# Fitting a minibinder to the helices and strand edge of a Rad51-like domain

A surface that mixes oily side chains with charged ones poses a chemical problem: a binder must cover the nonpolar parts without cutting the polar groups off from water or a partner. The target here is a DNA recombination and repair protein Rad51-like C-terminal domain-containing protein from Chloroflexota, and its site places aromatic and aliphatic residues among arginines, beside the edge of a β-strand.

Target sequence: MNILPALKTGKIIVTFGPHTILPALLAELALRGPLTVLDGGNRFPAYRIVQEIRRRSVDVTRISEQLFLRRAFTAYQIVHMLESASAERHPLILLDLLSTFQDDQIQPHEADRLLSTCISHIQRLSVSAPIALYLTPYTTEEKSFLLERLCQQADELFAQPDALPPAAAQLSLF

Starting binder, 64 residues: HRSPEKSPVEEFENAFDEYFEESGDEEVNIGSALEYVLGKLSDKYEDFDDLLEAIEEEEEEEEE

Predicted starting complex, target first:
Amino acid sequence: MNILPALKTGKIIVTFGPHTILPALLAELALRGPLTVLDGGNRFPAYRIVQEIRRRSVDVTRISEQLFLRRAFTAYQIVHMLESASAERHPLILLDLLSTFQDDQIQPHEADRLLSTCISHIQRLSVSAPIALYLTPYTTEEKSFLLERLCQQADELFAQPDALPPAAAQLSLF
Amino acid sequence: HRSPEKSPVEEFENAFDEYFEESGDEEVNIGSALEYVLGKLSDKYEDFDDLLEAIEEEEEEEEE
Repeated sequence: MNILPALKTGKIIVTFGPHTILPALLAELALRGPLTVLDGGNRFPAYRIVQEIRRRSVDVTRISEQLFLRRAFTAYQIVHMLESASAERHPLILLDLLSTFQDDQIQPHEADRLLSTCISHIQRLSVSAPIALYLTPYTTEEKSFLLERLCQQADELFAQPDALPPAAAQLSLF
Repeated sequence: HRSPEKSPVEEFENAFDEYFEESGDEEVNIGSALEYVLGKLSDKYEDFDDLLEAIEEEEEEEEE
């Protein structure tokens, strides 16, 4: 599974790829230029990315300076970060956008409202930048619709059979 | 009773998370974060190659 050819301005990519491909993906993007990662699930694989950069370059520091990271610990922080994001031309990678939406203190109606705001800003940002959502499936019965709504935004959807089919496909897409 | 040292992976992750927590909700440059990690761990590791070799050695032992 290689999402790099599909990563284009005006396109929203959704992937359920195994986390093992993420370090190489981010290293390859960093070699090409600056990129921003918004991490909603504490999934940023820092040392593995550095390993992949070292395999590709003698100047680990210079390549690592292309990577910009923000972390969110609540769904409201995700919304704030997307709202405040400037239209940039470099790629935006969203890691586990829905993880914070699974908080038991957020009712399904509120989660739906927050997601609608996120989708609006993702669409706004996609006009100027390639966007990829790198997701793990979350399958509470009450909130399974969130994943379906995000997948509906994808111009291209990438999944490996062992990463997606049991949880997300059964609960969210049907 | 042996007193285990933290693994190189754990040391890296803790230092990285410390830097990010100190930055709040601001955008963090990963090059700057890695410089912080090396500075924090400079008593054990001379450079990134040294640290990453230690991580690789630990991963090889766990595979046995």

All structures and effects described here come from computational prediction, and real binding may differ. Each mutant is made from, and compared with, the best design so far, called the template.

## The strand edge and its flanking helices

The first mutant carries G31A, at the start of binder helix 2. Predicted binding after this change is about the same. The backbone hydrogen bond to target Ser64 persists, and the added methyl group rests against target Ser64 and Glu65. There seems to be room for it, but little reward.

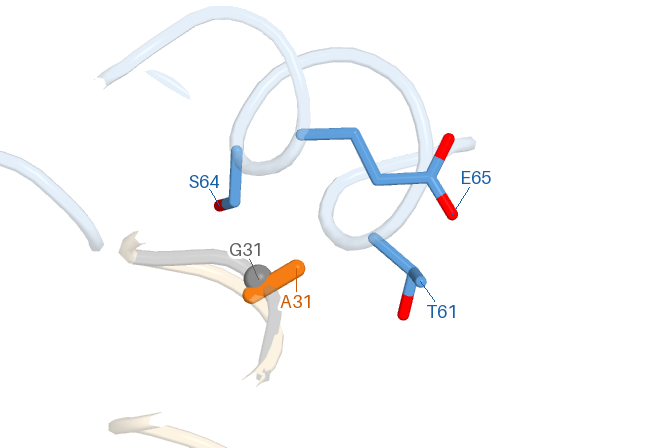
G31A with target Thr61, Ser64 and Glu65, showing the old side chain in gray, the new one in orange and target residues in blue. In every panel, a dashed line is a polar contact in that particular model; the discussion ignores those that don't recur across predictions.

With F12W, D49N and L52S together, predicted affinity is neither gained nor lost. In binder helix 1, the larger Trp12 keeps target Tyr47 but exchanges Ala46 for Val50. In helix 3, Asn49 gives up a salt bridge to target Arg54, while Ser52 hydrogen-bonds to that arginine and leaves Val50. Binder Asp17 also loses its salt bridge to target Arg71. Gains and losses may cancel.

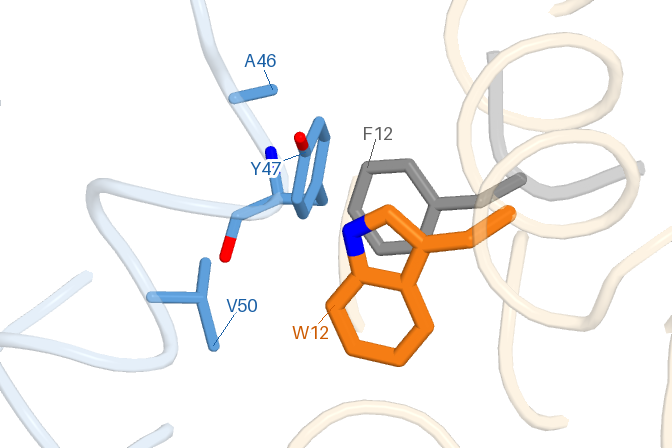
F12W with target Ala46, Tyr47 and Val50.

Modelled binding under I30V and L38N, both in helix 2, is preserved. The shorter Val30 no longer reaches target Ser64 or Leu69, but retains Phe44 and Leu67, including the backbone hydrogen bond to Leu67. Binder position 38 has no lasting target contact in either form.

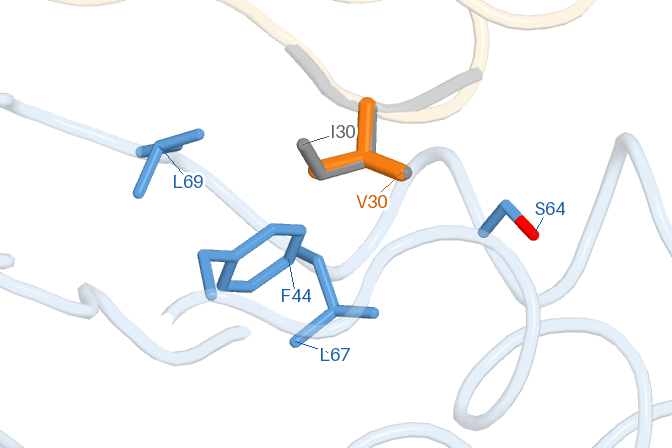
I30V with target Phe44, Ser64, Leu67 and Leu69.

## Around the target's arginines

The next mutant combines E26Y, E27R and L34A, and predicted binding is reduced. Tyr26, in the binder's loop, only grazes the target, as the glutamate did. Arg27, on the binder's strand, gains a hydrogen bond to target Thr36 and a salt bridge to Glu88. In helix 2, however, Ala34 cannot reach target Val50 as leucine did. That lost nonpolar contact is a plausible cause, though it is not tested separately.

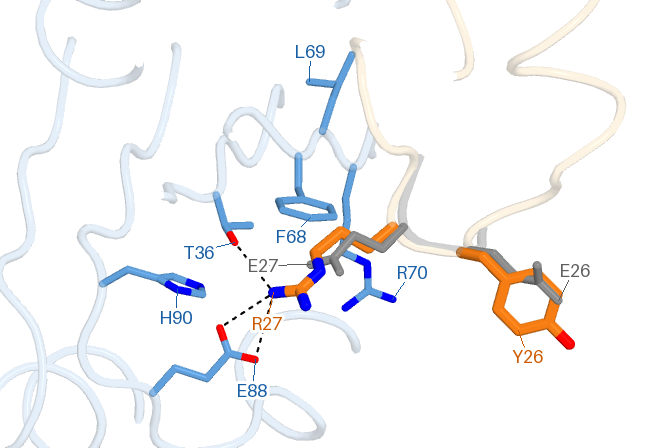
E27R and E26Y with target Thr36, Phe68, Leu69, Arg70, Glu88 and His90.

As a result of D25I and E27Q, computed affinity hardly moves. Binder Ile25 keeps the loop's backbone hydrogen bond to target Arg70 and adds contact with Gln77 and Met81. Gln27 lies against target Phe68 and Arg70 much as glutamate does, suggesting that neither acidic group is essential.

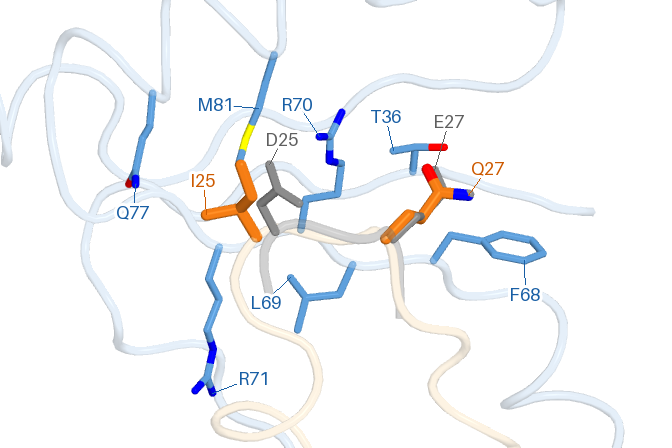
E27Q and D25I with target Phe68, Arg70, Gln77 and Met81.

Binding under D49Q is predicted to hold steady. The binder's salt bridge to target Arg54 becomes a hydrogen bond, so a neutral polar partner appears sufficient here.

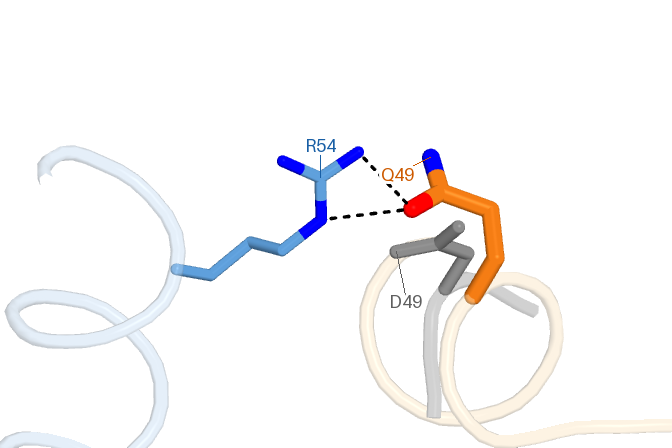
D49Q with target Arg54.

After F16E and I55V, predicted binding is weaker. Binder Phe16 spans target Phe44, Ala46, Leu69 and Arg71, whereas Glu16 reaches only Ala46, hydrogen-bonding to its backbone. The salt bridge from binder Asp17 disappears too, while Val55 in helix 3 still touches target Tyr47. Putting a charge in place of a ring on this largely nonpolar patch is the likelier cause.

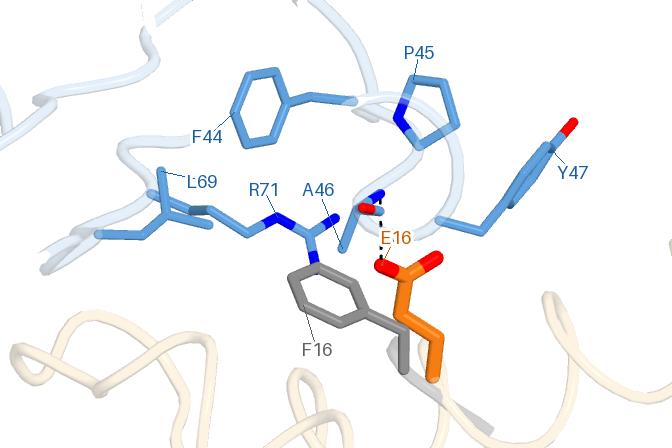
F16E with target Phe44, Ala46, Leu69 and Arg71.

E27D alone brings neither gain nor loss of predicted affinity. The shorter acid stays against target Phe68 and Arg70 and forms a salt bridge with Arg70. Such a pair can be worth little, since both charges give up interactions with water to make it.

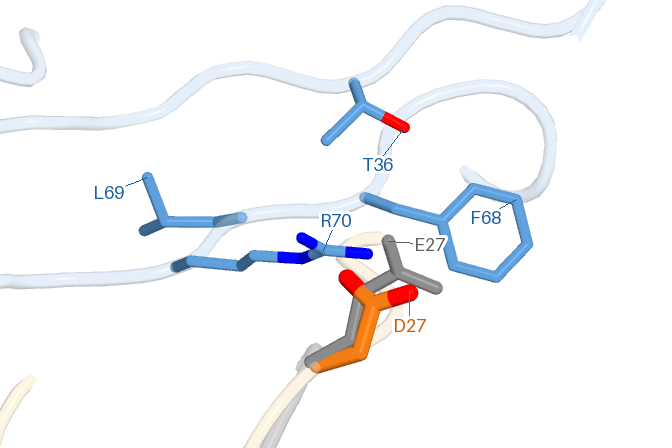
E27D with target Thr36, Phe68, Leu69 and Arg70.

Modelled binding under V9E, D17G and E27D is impaired. Asp27 behaves as it does alone, which points to the changes in helix 1. Glu9 adds a hydrogen bond to target Tyr47 but brings charge to a formerly nonpolar contact. Gly17 loses the salt bridge to target Arg71, although an earlier mutant tolerates that loss. Glycine's tendency to loosen a helix may also matter. The template remains the starting design.

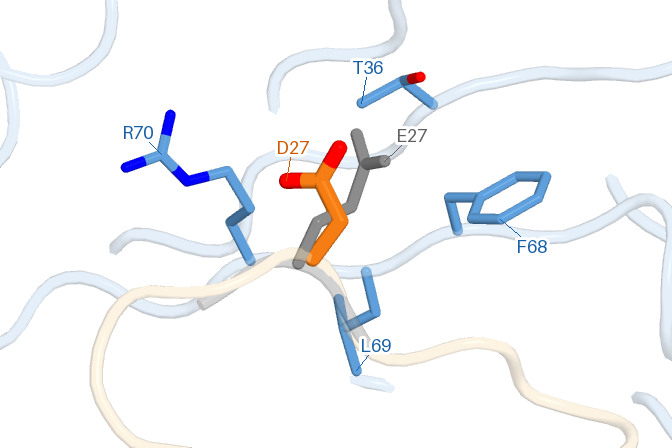
E27D, from the mutant that also carries V9E and D17G, with target Phe68 and Arg70.

## Helix 3 and the strand pairing

Predicted binding after F48L, in binder helix 3, is improved. Phenylalanine only brushes target Val60, while leucine settles against both Val50 and Val60. The smaller, more flexible side chain probably fits these valines better than a flat ring. This single change is carried forward in the new template.

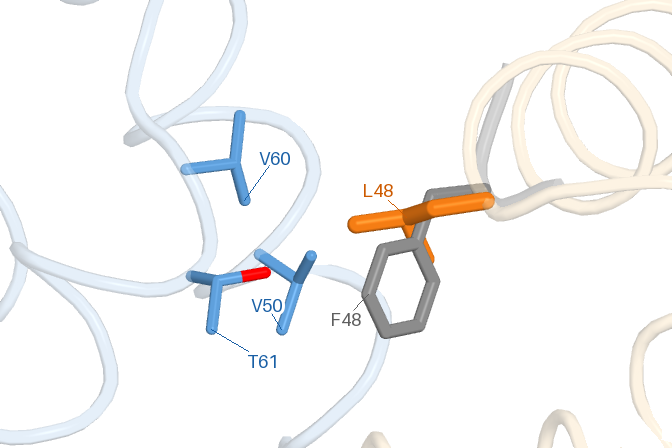
F48L with target Val50, Val60 and Thr61.

As a result of E27Q, I30P and L48I, a large amount of predicted affinity is lost. Gln27 keeps its contacts and has been tolerated before. Pro30 still touches target Phe44 and Leu67, but proline has no amide hydrogen to donate, and the backbone hydrogen bond to Leu67 vanishes. Ile48, meanwhile, loses target Val60. Since valine at position 30 makes the same nonpolar contacts without penalty, the broken backbone pairing is the main suspect, perhaps compounded by Ile48.

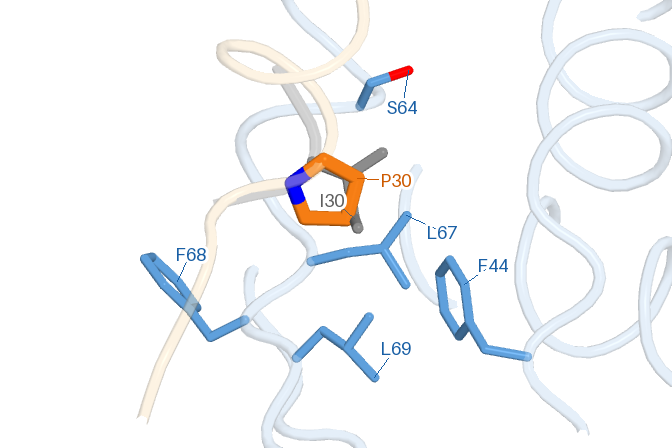
I30P with target Phe44, Ser64, Leu67, Phe68 and Leu69.

Binding under D25E, E26Q and E27D is expected to be preserved. Binder Glu25 loses the backbone hydrogen bond to target Arg70, Gln26 remains peripheral, and Asp27 stays on target Phe68 and Arg70, this time without a salt bridge. The loop appears forgiving.

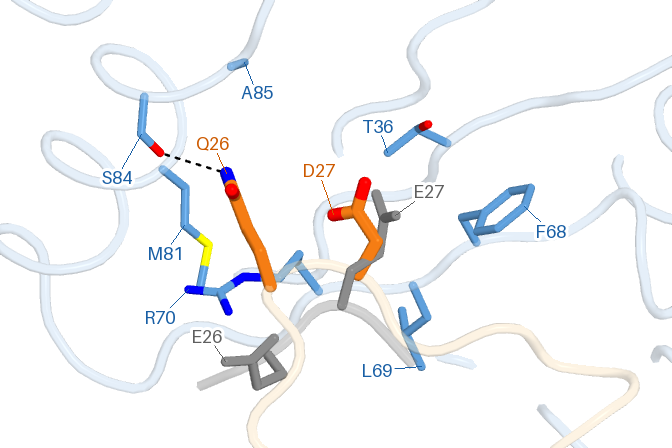
E27D and E26Q with target Phe68, Leu69 and Arg70.

G31A, now on the Leu48 template, again leaves predicted binding essentially unchanged. The methyl meets target Ser64 and Glu65 as before. Binder Ile30 gains a backbone hydrogen bond to Ser64 while Asn29 loses its bond to the Glu65 backbone, possibly an even trade.

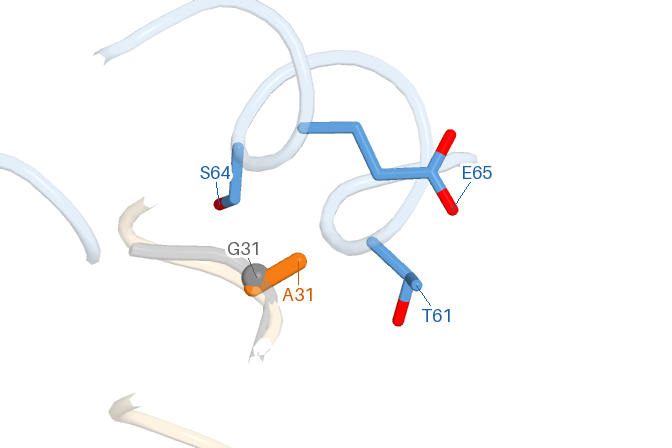
G31A with target Thr61, Ser64 and Glu65.

## The Phe68 face and the surrounding contacts

With E27M, computed affinity neither rises nor falls. Methionine covers the same target residues as glutamate, Phe68 and Arg70, so nonpolar character alone does not seem to help here.

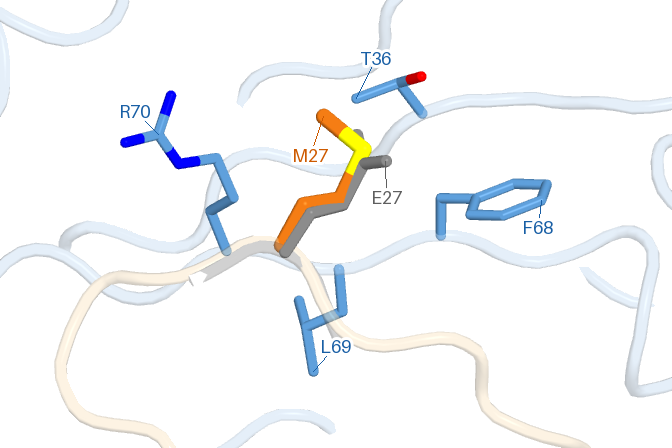
E27M with target Thr36, Phe68, Leu69 and Arg70.

Modelled binding under E27L and E53D is improved. Binder Leu27 extends the contact with target Phe68 and Arg70 to Leu69. In helix 3, Asp53 forms a salt bridge with target Arg54, which the glutamate scarcely reached, and binder Asp49 adds a backbone hydrogen bond to the same arginine. Either change could be responsible, and both enter the template.

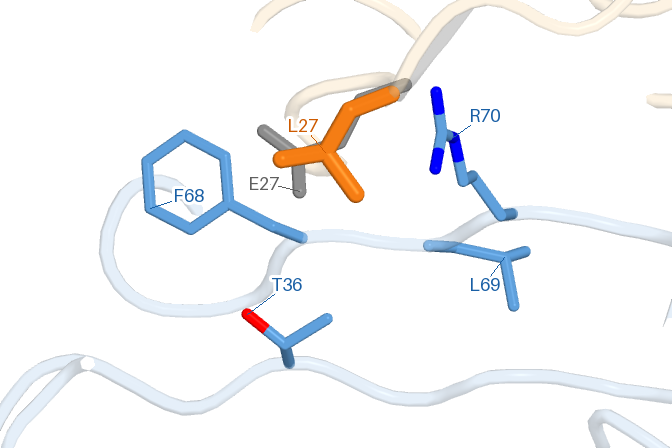
E27L with target Phe68, Leu69 and Arg70.

After F20I, I30V and E59Q, predicted binding is stronger. In helix 1, Ile20 keeps the ring's contacts with target Leu69 and Arg71. Val30 again retains target Phe44 and Leu67 with the backbone bond intact. In helix 3, Gln59 drops a salt bridge to target Arg48 but keeps a hydrogen bond to Gln51. These contacts do not explain the gain. All three changes pass into the template.

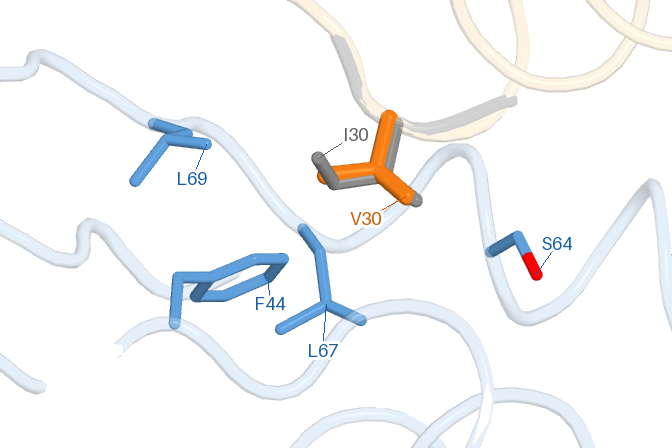
I30V with target Phe44, Ser64, Leu67 and Leu69.

As a result of L27R, N29T and D43E, predicted affinity stays about level. Binder Arg27 gives up target Leu69 but again reaches Thr36 and Glu88. Thr29 still hydrogen-bonds to target Glu65, and Glu43 in helix 2, like the aspartate, has no lasting target contact. Polar contacts at position 27 may substitute for leucine's packing. The template is kept.

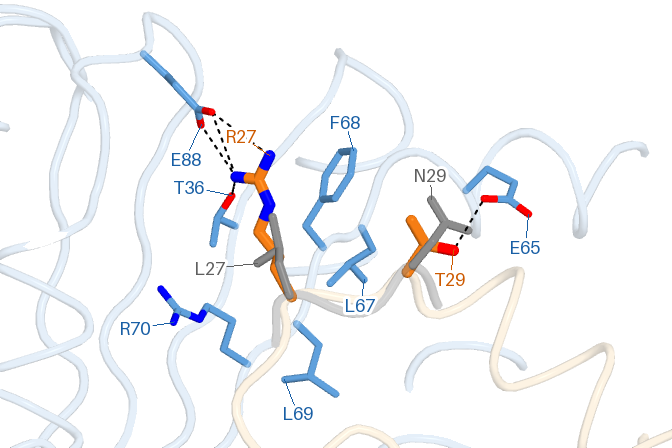
L27R and N29T with target Thr36, Glu65, Phe68, Arg70 and Glu88.

## The assembled interface

The best design carries F20I, E27L, I30V, F48L, E53D and E59Q. It is predicted to bind far better than the starting design, with a confidently modelled interface.

Final sequence: HRSPEKSPVEEFENAFDEYIEESGDELVNVGSALEYVLGKLSDKYEDLDDLLDAIEEEQEEEEE

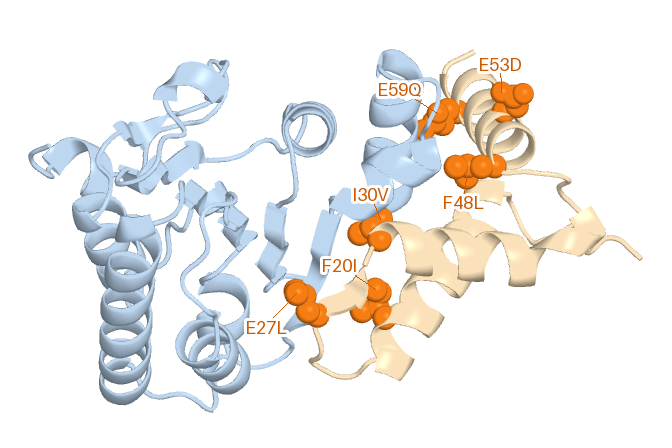
The final complex, with the target in pale blue, the binder in pale orange and side chains that differ from the start as orange spheres.

The predictions favor backbone pairing from binder positions 28, 30 and 31 to target Leu69, Leu67 and Ser64, surrounded by nonpolar packing. That means phenylalanine at binder position 16 over target Phe44, Ala46 and Leu69, valine or isoleucine at 30, and leucine at 34 against target Val50. Leucine at 48, meeting target Val50 and Val60, is the only gain traced to a single change. Nonpolar side chains at binder positions 9, 12 and 55 cover target Tyr47.

Around this core, the favored design offers acidic partners to target Arg54 from binder positions 49, 53 and 56, though 49 can be neutral. Position 27 accepts varied side chains, and an extra salt bridge there is no guarantee of a predicted gain. The changes to avoid, each inferred from a combined mutant, are proline at 30 above all, then charge at 16 or 9, glycine at 17, alanine at 34 and isoleucine at 48.